# Substitutions in a nanobody against enterobactin synthase component D

The target is enterobactin synthase component D from a Deltaproteobacteria bacterium.

Target sequence: MAGLGLKKEIKGVGIDLESFSRSVDFKIRRHVCVDSELEWLESLPTKQANRALRIIFSAKESIFKCIYPGTKTYLTFKDAAVSVNETEKNFKFIIFKSFPGIIQQGFPHGGRYSEMDKMLLTSVYI

Starting nanobody, numbered sequentially rather than by an antibody scheme: DVQLQESGGGLVQAGGSLRLSCAASGSTIKFYDRGWWRQAPGKEREFVARIDSSGSTDLADSVKGRFTISIDSAENTLALQMNRLKPEDTAVYYCFALSSRFYWGQGTQVTVSS

Predicted structure:
């Protein structure tokens, strides 16, 4: 009887594809971003801040897609915080809710992003 | 360069109390959220408590009524007061903090003997 009580765990993966060609109204940052993200956007010149907001938005979409199958819960944008590393083209994230066996609040997880042909692709795994 | 350092762990009898502290070294930095998680050997990490910049707190059901999370405003340090400790509270406790980046500590061992 091999199967035993131990199984390989499939946590989650999420992806999101966004167009850089379409403008995003910068006012949406107040609905998308938590305070740490707003602080970062305020430290950037206008063009870079708009681009950063798109990365945050897409990252959060990937996070939601990653955790929804296991949690069956729709999170709001304010339920996650993202910290972008533009040099490495990756990000870290935490969520502010816990789902035992899936994801715990306050614990950092990783994601990556890439840009090609005016498209932004984000991906996360847990 | 901010580093978080936990202190106050140790060995305590069941029913006893411990107070953990988490200090941030480096320049003055604003934190938006701070908290604790724990991990016992062979178990998944477990959220313990969180406090945001407004002072609002969230605690895991397993510790409600026994643990209190707070900020010592004089020293701007995060604290976790743990009362009526049980053997099930035995774990390494880690603080975490959110600023422009995510920070987490090295952990401090709490061992509760029966």
């Amino acid at each position: 009887m091999a199967g035993l009580g131990l199984k390989k765990e499939i946590k989650g993966v999420g992806i999101d594809l966004e167009s850089f060609s379409r403008s995003v109204d910068f006012k949406i940052r107040r609905h998308v971003c938590v305070d740490s993200e707003l602080e970062w956007l305020e430290s950037l010149p206008t063009k870079q801040a708009n681009r950063a907001l798109r990365i945050i938005f897409s990252a959060k979409e990937s996070i939601f897609k990653c955790i929804y199958p296991g949690t069956k819960t729709y999170l709001t944008f304010k339920d996650a915080a993202v910290s972008v590393n533009e040099t490495e083209k990756n990000f870290k994230f935490i969520i502010f809710k816990s789902f035992p066996g899936i994801i715990q609040q306050g614990f950092p997880h990783g994601g990556r992003y890439s840009e090609m042909d005016k498209m932004l692709l984000t991906s996360v795994y847990i | 360069d901010v580093q978080l350092q936990e202190s106050g762990g140790g060995l305590v009898q069941a029913g006893g109390s411990l107070r953990l502290s988490c200090a941030a070294s480096g320049s003055t930095i604003k934190f938006y959220d701070r908290g604790w998680w724990r991990q016992a050997p062979g178990k998944e990490r477990e959220f313990v408590a969180r406090i945001d910049s407004s002072g609002s707190t969230d605690l895991a059901d397993s510790v409600k009524g026994r643990f209190t999370i707070s900020i010592d405003s004089a020293e701007n340090t995060l604290a976790l007061q743990m009362n009526r400790l049980k053997p099930e509270d035995t774990a390494v406790y880690y603080c975490f903090a959110l600023s422009s980046r995510f920070y987490w500590g090295q952990g401090t061992q709490v061992t509760v003997s029966s």

All structures and binding outcomes here are computed predictions, not measurements.

1. What is the expected affinity change for p.Leu98Pro, with the starting design as the reference? Prediction: a large decrease. Binder Leu98, in the CDR3 loop, rests against target Ser36, Ala81 and Phe96, whereas the mutant has no reliable bound position. Proline shortens the side chain's reach and restricts the backbone, which may distort the loop.

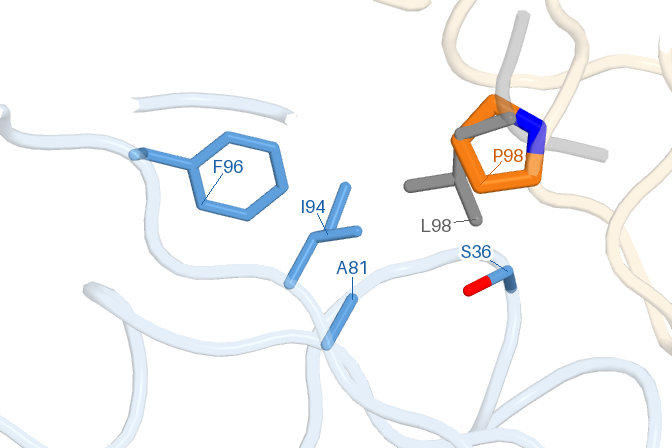
Substitution p.Leu98Pro, with the old side chain gray, the new one orange, and target Ser36, Ala81, Ile94 and Phe96 blue. Dashes in these pictures mark polar contacts in a single prediction; the text follows the consensus of the predictions, so the two can differ.

2. Would p.Leu98Phe/p.Phe102Tyr bind any differently from the reference? Prediction: yes, far more weakly. Binder Phe102, also in CDR3, lies across target strand residues Ala81 to Ser83 and Lys92 to Ile94. The mutant gives no convincing complex. A ring at 98 may crowd the interface, or the hydroxyl at 102 may be costly to bury.

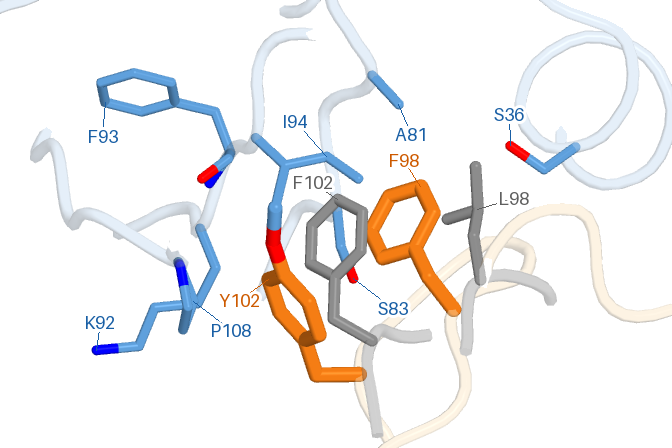
Substitutions p.Leu98Phe/p.Phe102Tyr, with target residues including Ser36, Ala81, Phe93 and Ile94.

3. Claim: p.Asp58Ser/p.Ser99Arg binds better than the reference. Agree or disagree? Prediction: disagree; it binds far worse. Binder Asp58 in CDR2 hydrogen-bonds to target Gln105, while Ser99 in CDR3 only grazes target Ser36. The mutant cannot be placed with confidence. Losing that hydrogen bond, adding a bulky cation, or both could be responsible.

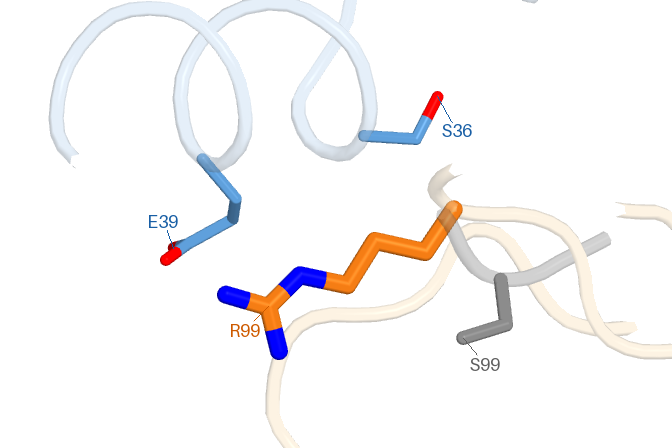
Substitution p.Ser99Arg beside target Ser36 and Glu39.

4. Is p.Tyr32Pro worse at binding than the reference? Prediction: yes, much worse. Binder Tyr32 in CDR1 leans on target helix residues Asp35 and Ser36 and hydrogen-bonds to Glu39. Proline offers neither an aromatic face nor a hydrogen-bond donor and may bend the loop, plausibly explaining why no dependable binding mode emerges.

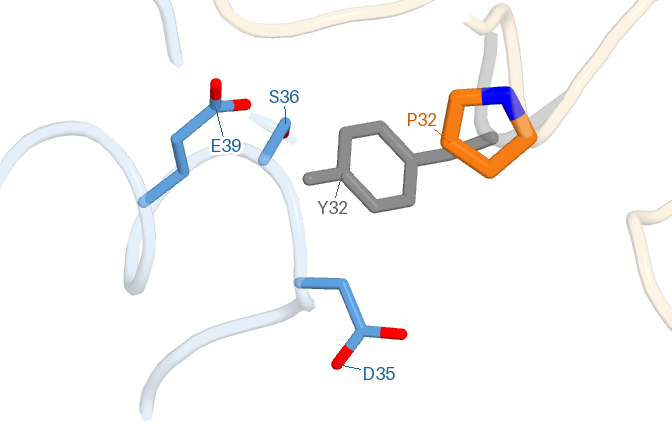
Substitution p.Tyr32Pro, laid onto the reference pose, with target Asp35, Ser36 and Glu39.

5. Would p.Arg50Lys/p.Phe102His strengthen the binder's grip? Prediction: no, it weakens it greatly. Binder Arg50 in CDR2 touches target Phe96 and hydrogen-bonds to Gln105, while binder Phe102 covers the target strands. Lysine keeps the charge but lacks arginine's flat guanidinium group, and histidine is smaller and more polar than phenylalanine. Either could account for the mutant's uncertain placement.

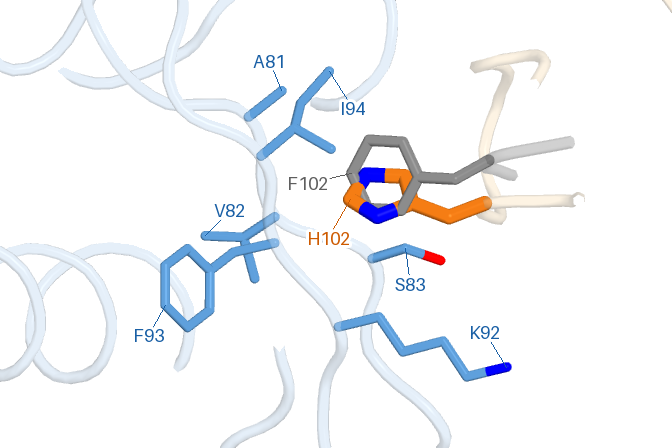
Substitution p.Phe102His over target Ala81 to Ser83 and Lys92 to Ile94.

6. What affinity change is expected for p.Tyr32Leu/p.Asp58Glu? Prediction: a large decrease. The mutant has no well-defined interface. Leucine cannot reproduce the hydrogen bond from binder Tyr32 to target Glu39, and the longer glutamate may fit target Gln105 less well than Asp58 does. Their effects cannot be separated here.

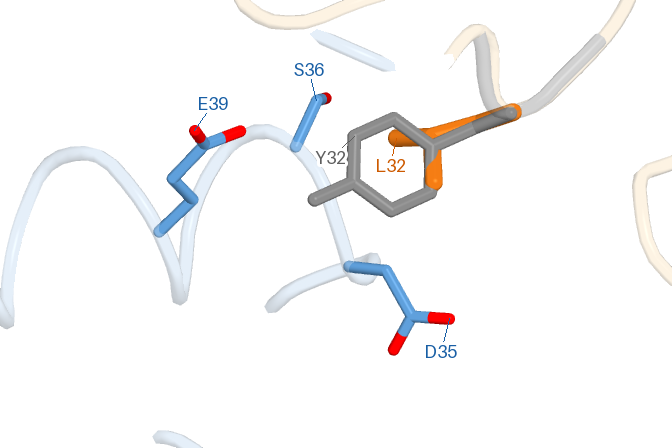
Substitution p.Tyr32Leu, superimposed on the reference pose, with target Asp35, Ser36 and Glu39.

7. Would p.Phe96Ile bind any differently from the reference? Prediction: yes, more strongly. Binder residue 96, at the base of CDR3, trades contact with target Gly106 for Pro108, whose nonpolar ring may suit a compact, branched side chain. Binder Tyr32 also settles against target Glu39, and binder Arg50 now touches target Gln105 without hydrogen-bonding. Binder Leu98 and Phe102 lose target Phe96 and Ala81, respectively. This mutant becomes the reference.

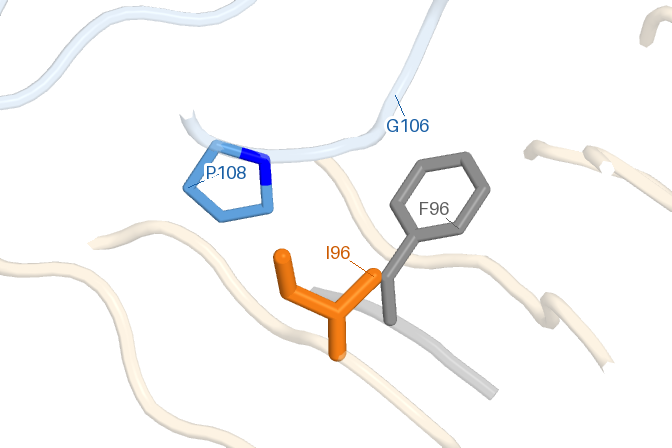
Substitution p.Phe96Ile beside target Gly106 and Pro108.

8. Claim: p.Tyr32Gly/p.Ser99Lys is a better binder than the reference. Agree or disagree? Prediction: disagree; it is far worse. Glycine removes the binder's ring from target Asp35, Ser36 and Glu39, while lysine puts a long, charged chain near target Ser36. No credible bound arrangement results. Both positions feature in earlier losses, so either may contribute.

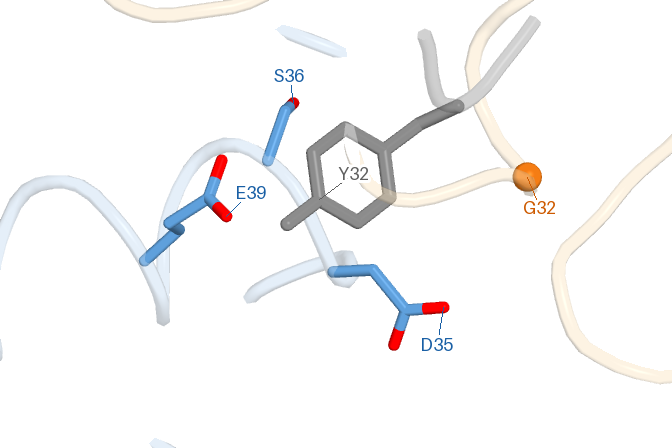
Substitution p.Tyr32Gly facing target Asp35, Ser36 and Glu39.

9. Is p.Asp33Ser worse at binding than the reference? Prediction: yes, it is worse. Binder Asp33 in CDR1 sits against target Phe96, which the smaller serine scarcely reaches. Binder Arg50 also loses target Gln105. Framework Trp37 gains contact with target Gln105 and Gly106, including a hydrogen bond to the Gln105 backbone, but this apparently does not compensate.

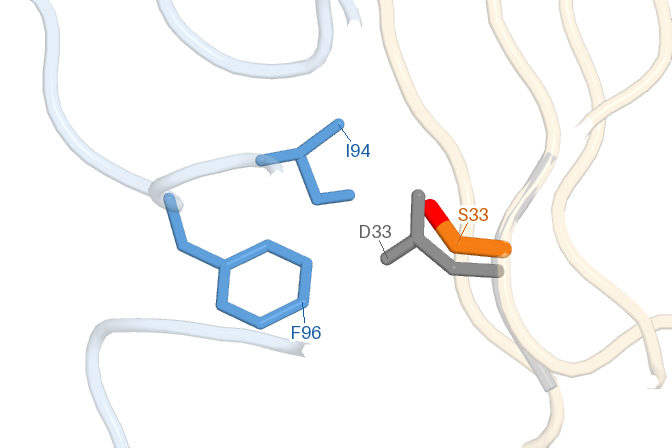
Substitution p.Asp33Ser near target Ile94 and Phe96.

10. Would p.Asp33Trp/p.Phe102Trp tighten the binder's hold? Prediction: no, it loosens it. Binder Trp33 keeps target Phe96 and adds Gly106. Binder Trp102, however, retains only target Ile94, giving up Ser83, Lys92, Phe93 and Pro108. Binder Arg50 and Ile96 lose contacts too. The larger rings may prevent close seating, though neither is tested alone.

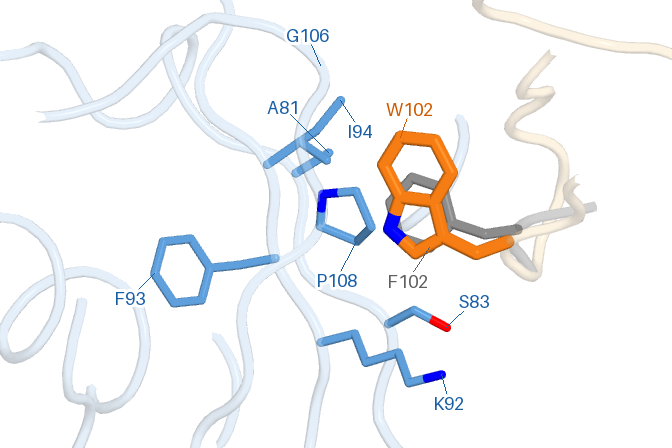
Substitution p.Phe102Trp, with target residues including Ser83, Lys92, Phe93, Ile94 and Pro108.

11. What is the expected affinity change for p.Arg34Met? Prediction: a large decrease. Binder Arg34 in CDR1 makes no lasting contact with the target, yet the methionine mutant cannot be positioned reliably. The contacts do not explain this; arginine may support the binder's own structure.

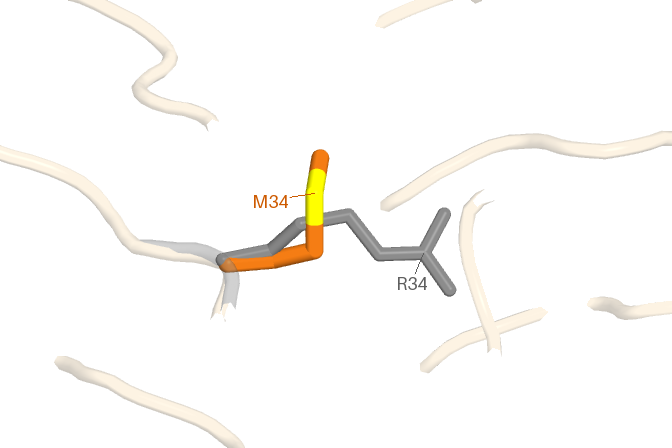
Substitution p.Arg34Met, laid onto the reference pose, with no target residue close enough to draw.

12. Would p.Ser99Val bind any differently from the reference? Prediction: yes, more weakly. Serine and valine at this CDR3 position both just brush target Ser36, so the contacts offer no explanation. Perhaps the loop prefers a small polar residue to a branched hydrophobic one.

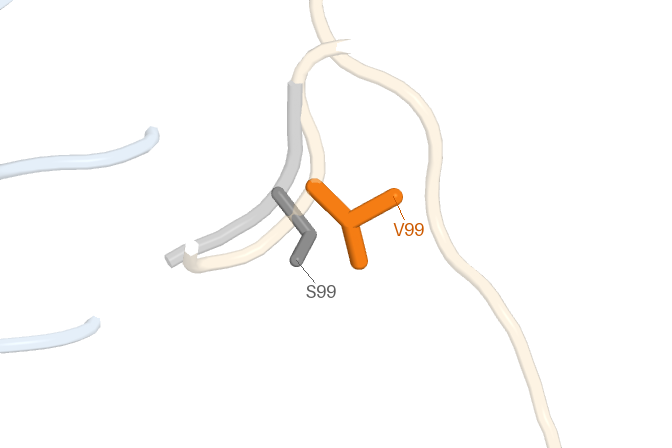
Substitution p.Ser99Val, with no target residue near enough to show.

13. Claim: p.Arg50Tyr improves on the reference. Agree or disagree? Prediction: disagree; it binds far worse. Binder Arg50 lies against target Phe96 and Gln105, and with tyrosine no trustworthy complex appears. Since the mutant containing Lys50 also fares badly, this site may need arginine's particular combination of reach, shape and charge.

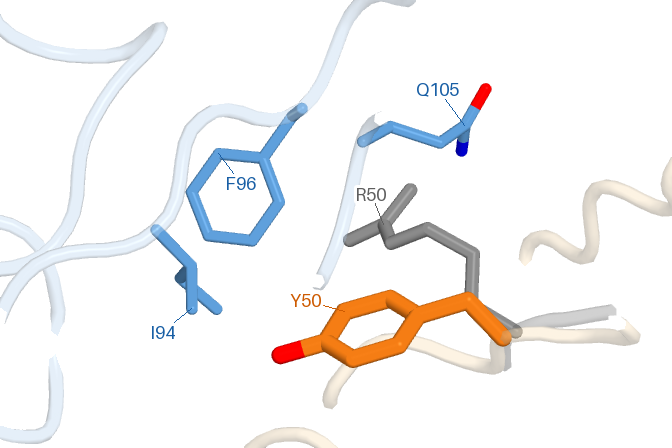
Substitution p.Arg50Tyr with target Ile94, Phe96 and Gln105.

14. Is p.Tyr32Trp worse at binding than the reference? Prediction: no, it is about equivalent. Like tyrosine, binder Trp32 covers target Asp35, Ser36 and Glu39 and hydrogen-bonds to Glu39. An aromatic ring bearing a donor seems to suit this helix, and proline, leucine and glycine all lack one. The reference keeps Tyr32.

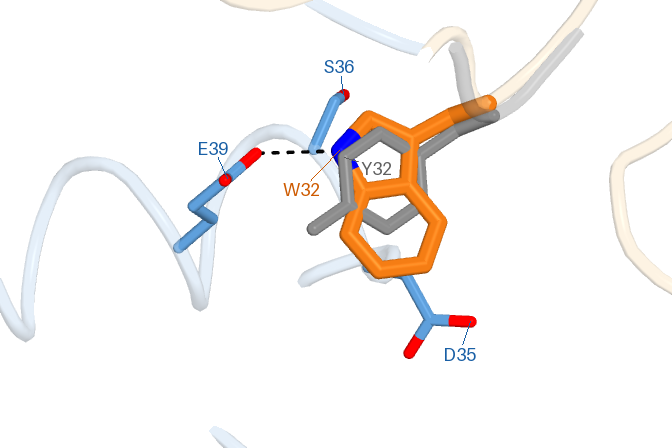
Substitution p.Tyr32Trp beside target Asp35, Ser36 and Glu39.

15. Would p.Leu98Val strengthen the binder's grip? Prediction: yes, it strengthens binding. Binder Leu98 presses on target Ser36, whereas valine only skims Ser36 and Ile94. Meanwhile binder Phe102 gains target Ala81 and Val82, although binder Arg50 loses target Gln105. A smaller side chain, without proline's backbone constraint, may let the Phe102 ring seat more fully. The substitution joins p.Phe96Ile in the reference.

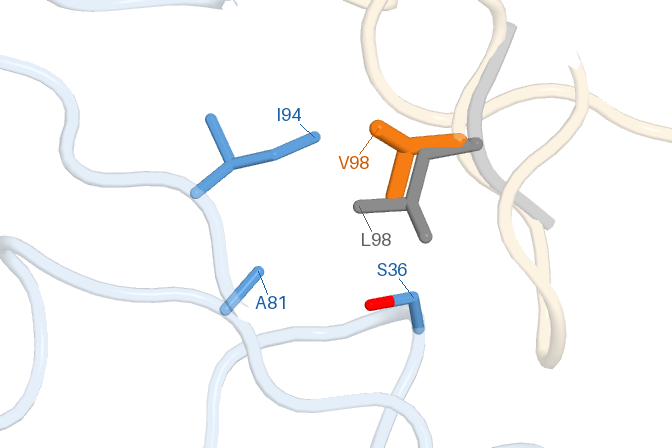
Substitution p.Leu98Val near target Ser36, Ala81 and Ile94.

16. What affinity change is expected for p.Lys30Arg/p.Ser100Arg? Prediction: an increase. In CDR3, Arg100 keeps serine's backbone hydrogen bond to target Ser83, adds hydrogen bonds to Ser83 and the Val84 backbone, and lies against target Trp40. CDR1 residue 30 has no persistent target contact before or after. The binder shifts: framework Trp37 gains target Ile94, and framework Phe47 gains target Phe96 and Lys97. Binder Phe47 and Asp58 lose target Gln105, and binder Ile96 loses target Pro108. This mutant alone cannot apportion the credit, and both substitutions enter the reference.

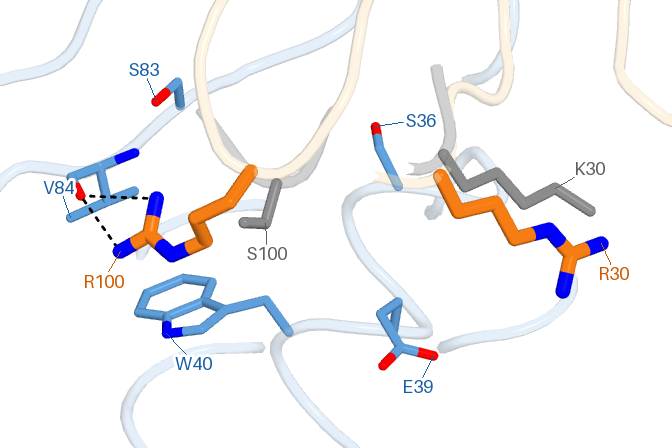
Substitutions p.Lys30Arg/p.Ser100Arg, with target Ser36, Glu39, Trp40, Ser83 and Val84.

17. Would the reversion p.Arg100Ser bind any differently from the reference? Prediction: no, essentially no differently. Binder Ser100 touches target Glu39 and Trp40 but lacks the bonds to Ser83 and Val84. The binder shifts again, exchanging its newly gained framework contacts for others, including hydrogen bonds from its Arg45 to the target Pro108 backbone and from its Phe47 backbone to target Gln104. Arg100 therefore seems dispensable, suggesting a role for Arg30 that the contacts do not explain. The reference keeps Arg100.

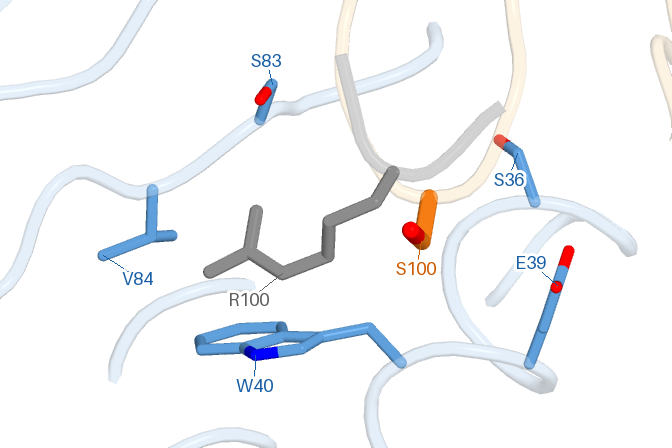
Substitution p.Arg100Ser, with target Ser36, Glu39, Trp40, Ser83 and Val84.

The best design overall is mutant 16, which carries p.Lys30Arg/p.Phe96Ile/p.Leu98Val/p.Ser100Arg. It is predicted to bind far better than the starting nanobody, with a confidently modelled interface.

Final sequence: DVQLQESGGGLVQAGGSLRLSCAASGSTIRFYDRGWWRQAPGKEREFVARIDSSGSTDLADSVKGRFTISIDSAENTLALQMNRLKPEDTAVYYCIAVSRRFYWGQGTQVTVSS

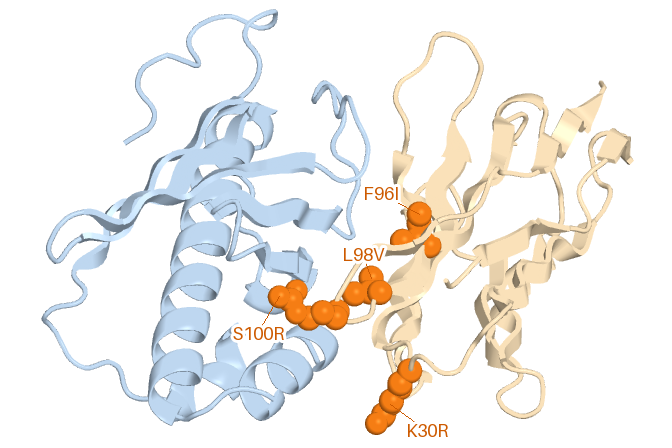
The whole final complex, with the target pale blue, the binder pale orange and the side chains that differ from the start as orange spheres.

What does this target want from a binder? The predictions favor aromatic side chains at binder positions 32 and 102. Tyrosine or tryptophan at 32 covers the target helix at Asp35, Ser36 and Glu39, though the final design lacks the hydrogen bond to Glu39. Phenylalanine at 102 spans the target strands at Ala81 to Ser83 and Lys92 to Ile94. Nearby, compact branched residues do best: isoleucine at binder position 96 and valine at 98.

The predictions also favor keeping binder Asp33 and Arg50 against target Phe96. Framework Trp37, Arg45, Phe47 and Trp104 add contacts around target Phe96, Phe107 and Pro108, but no mutant tests them. Binder position 100 accepts arginine or serine when Arg30 is present, and Arg34 and Ser99 are worth retaining despite little or no target contact.

The models disfavor proline at binder position 32 or 98, serine at 33, methionine at 34, tyrosine at 50 and valine at 99. Replacing binder Phe102 or Asp58, enlarging residue 98 or placing a long cation at 99 also looks unfavorable, although that evidence comes only from paired substitutions.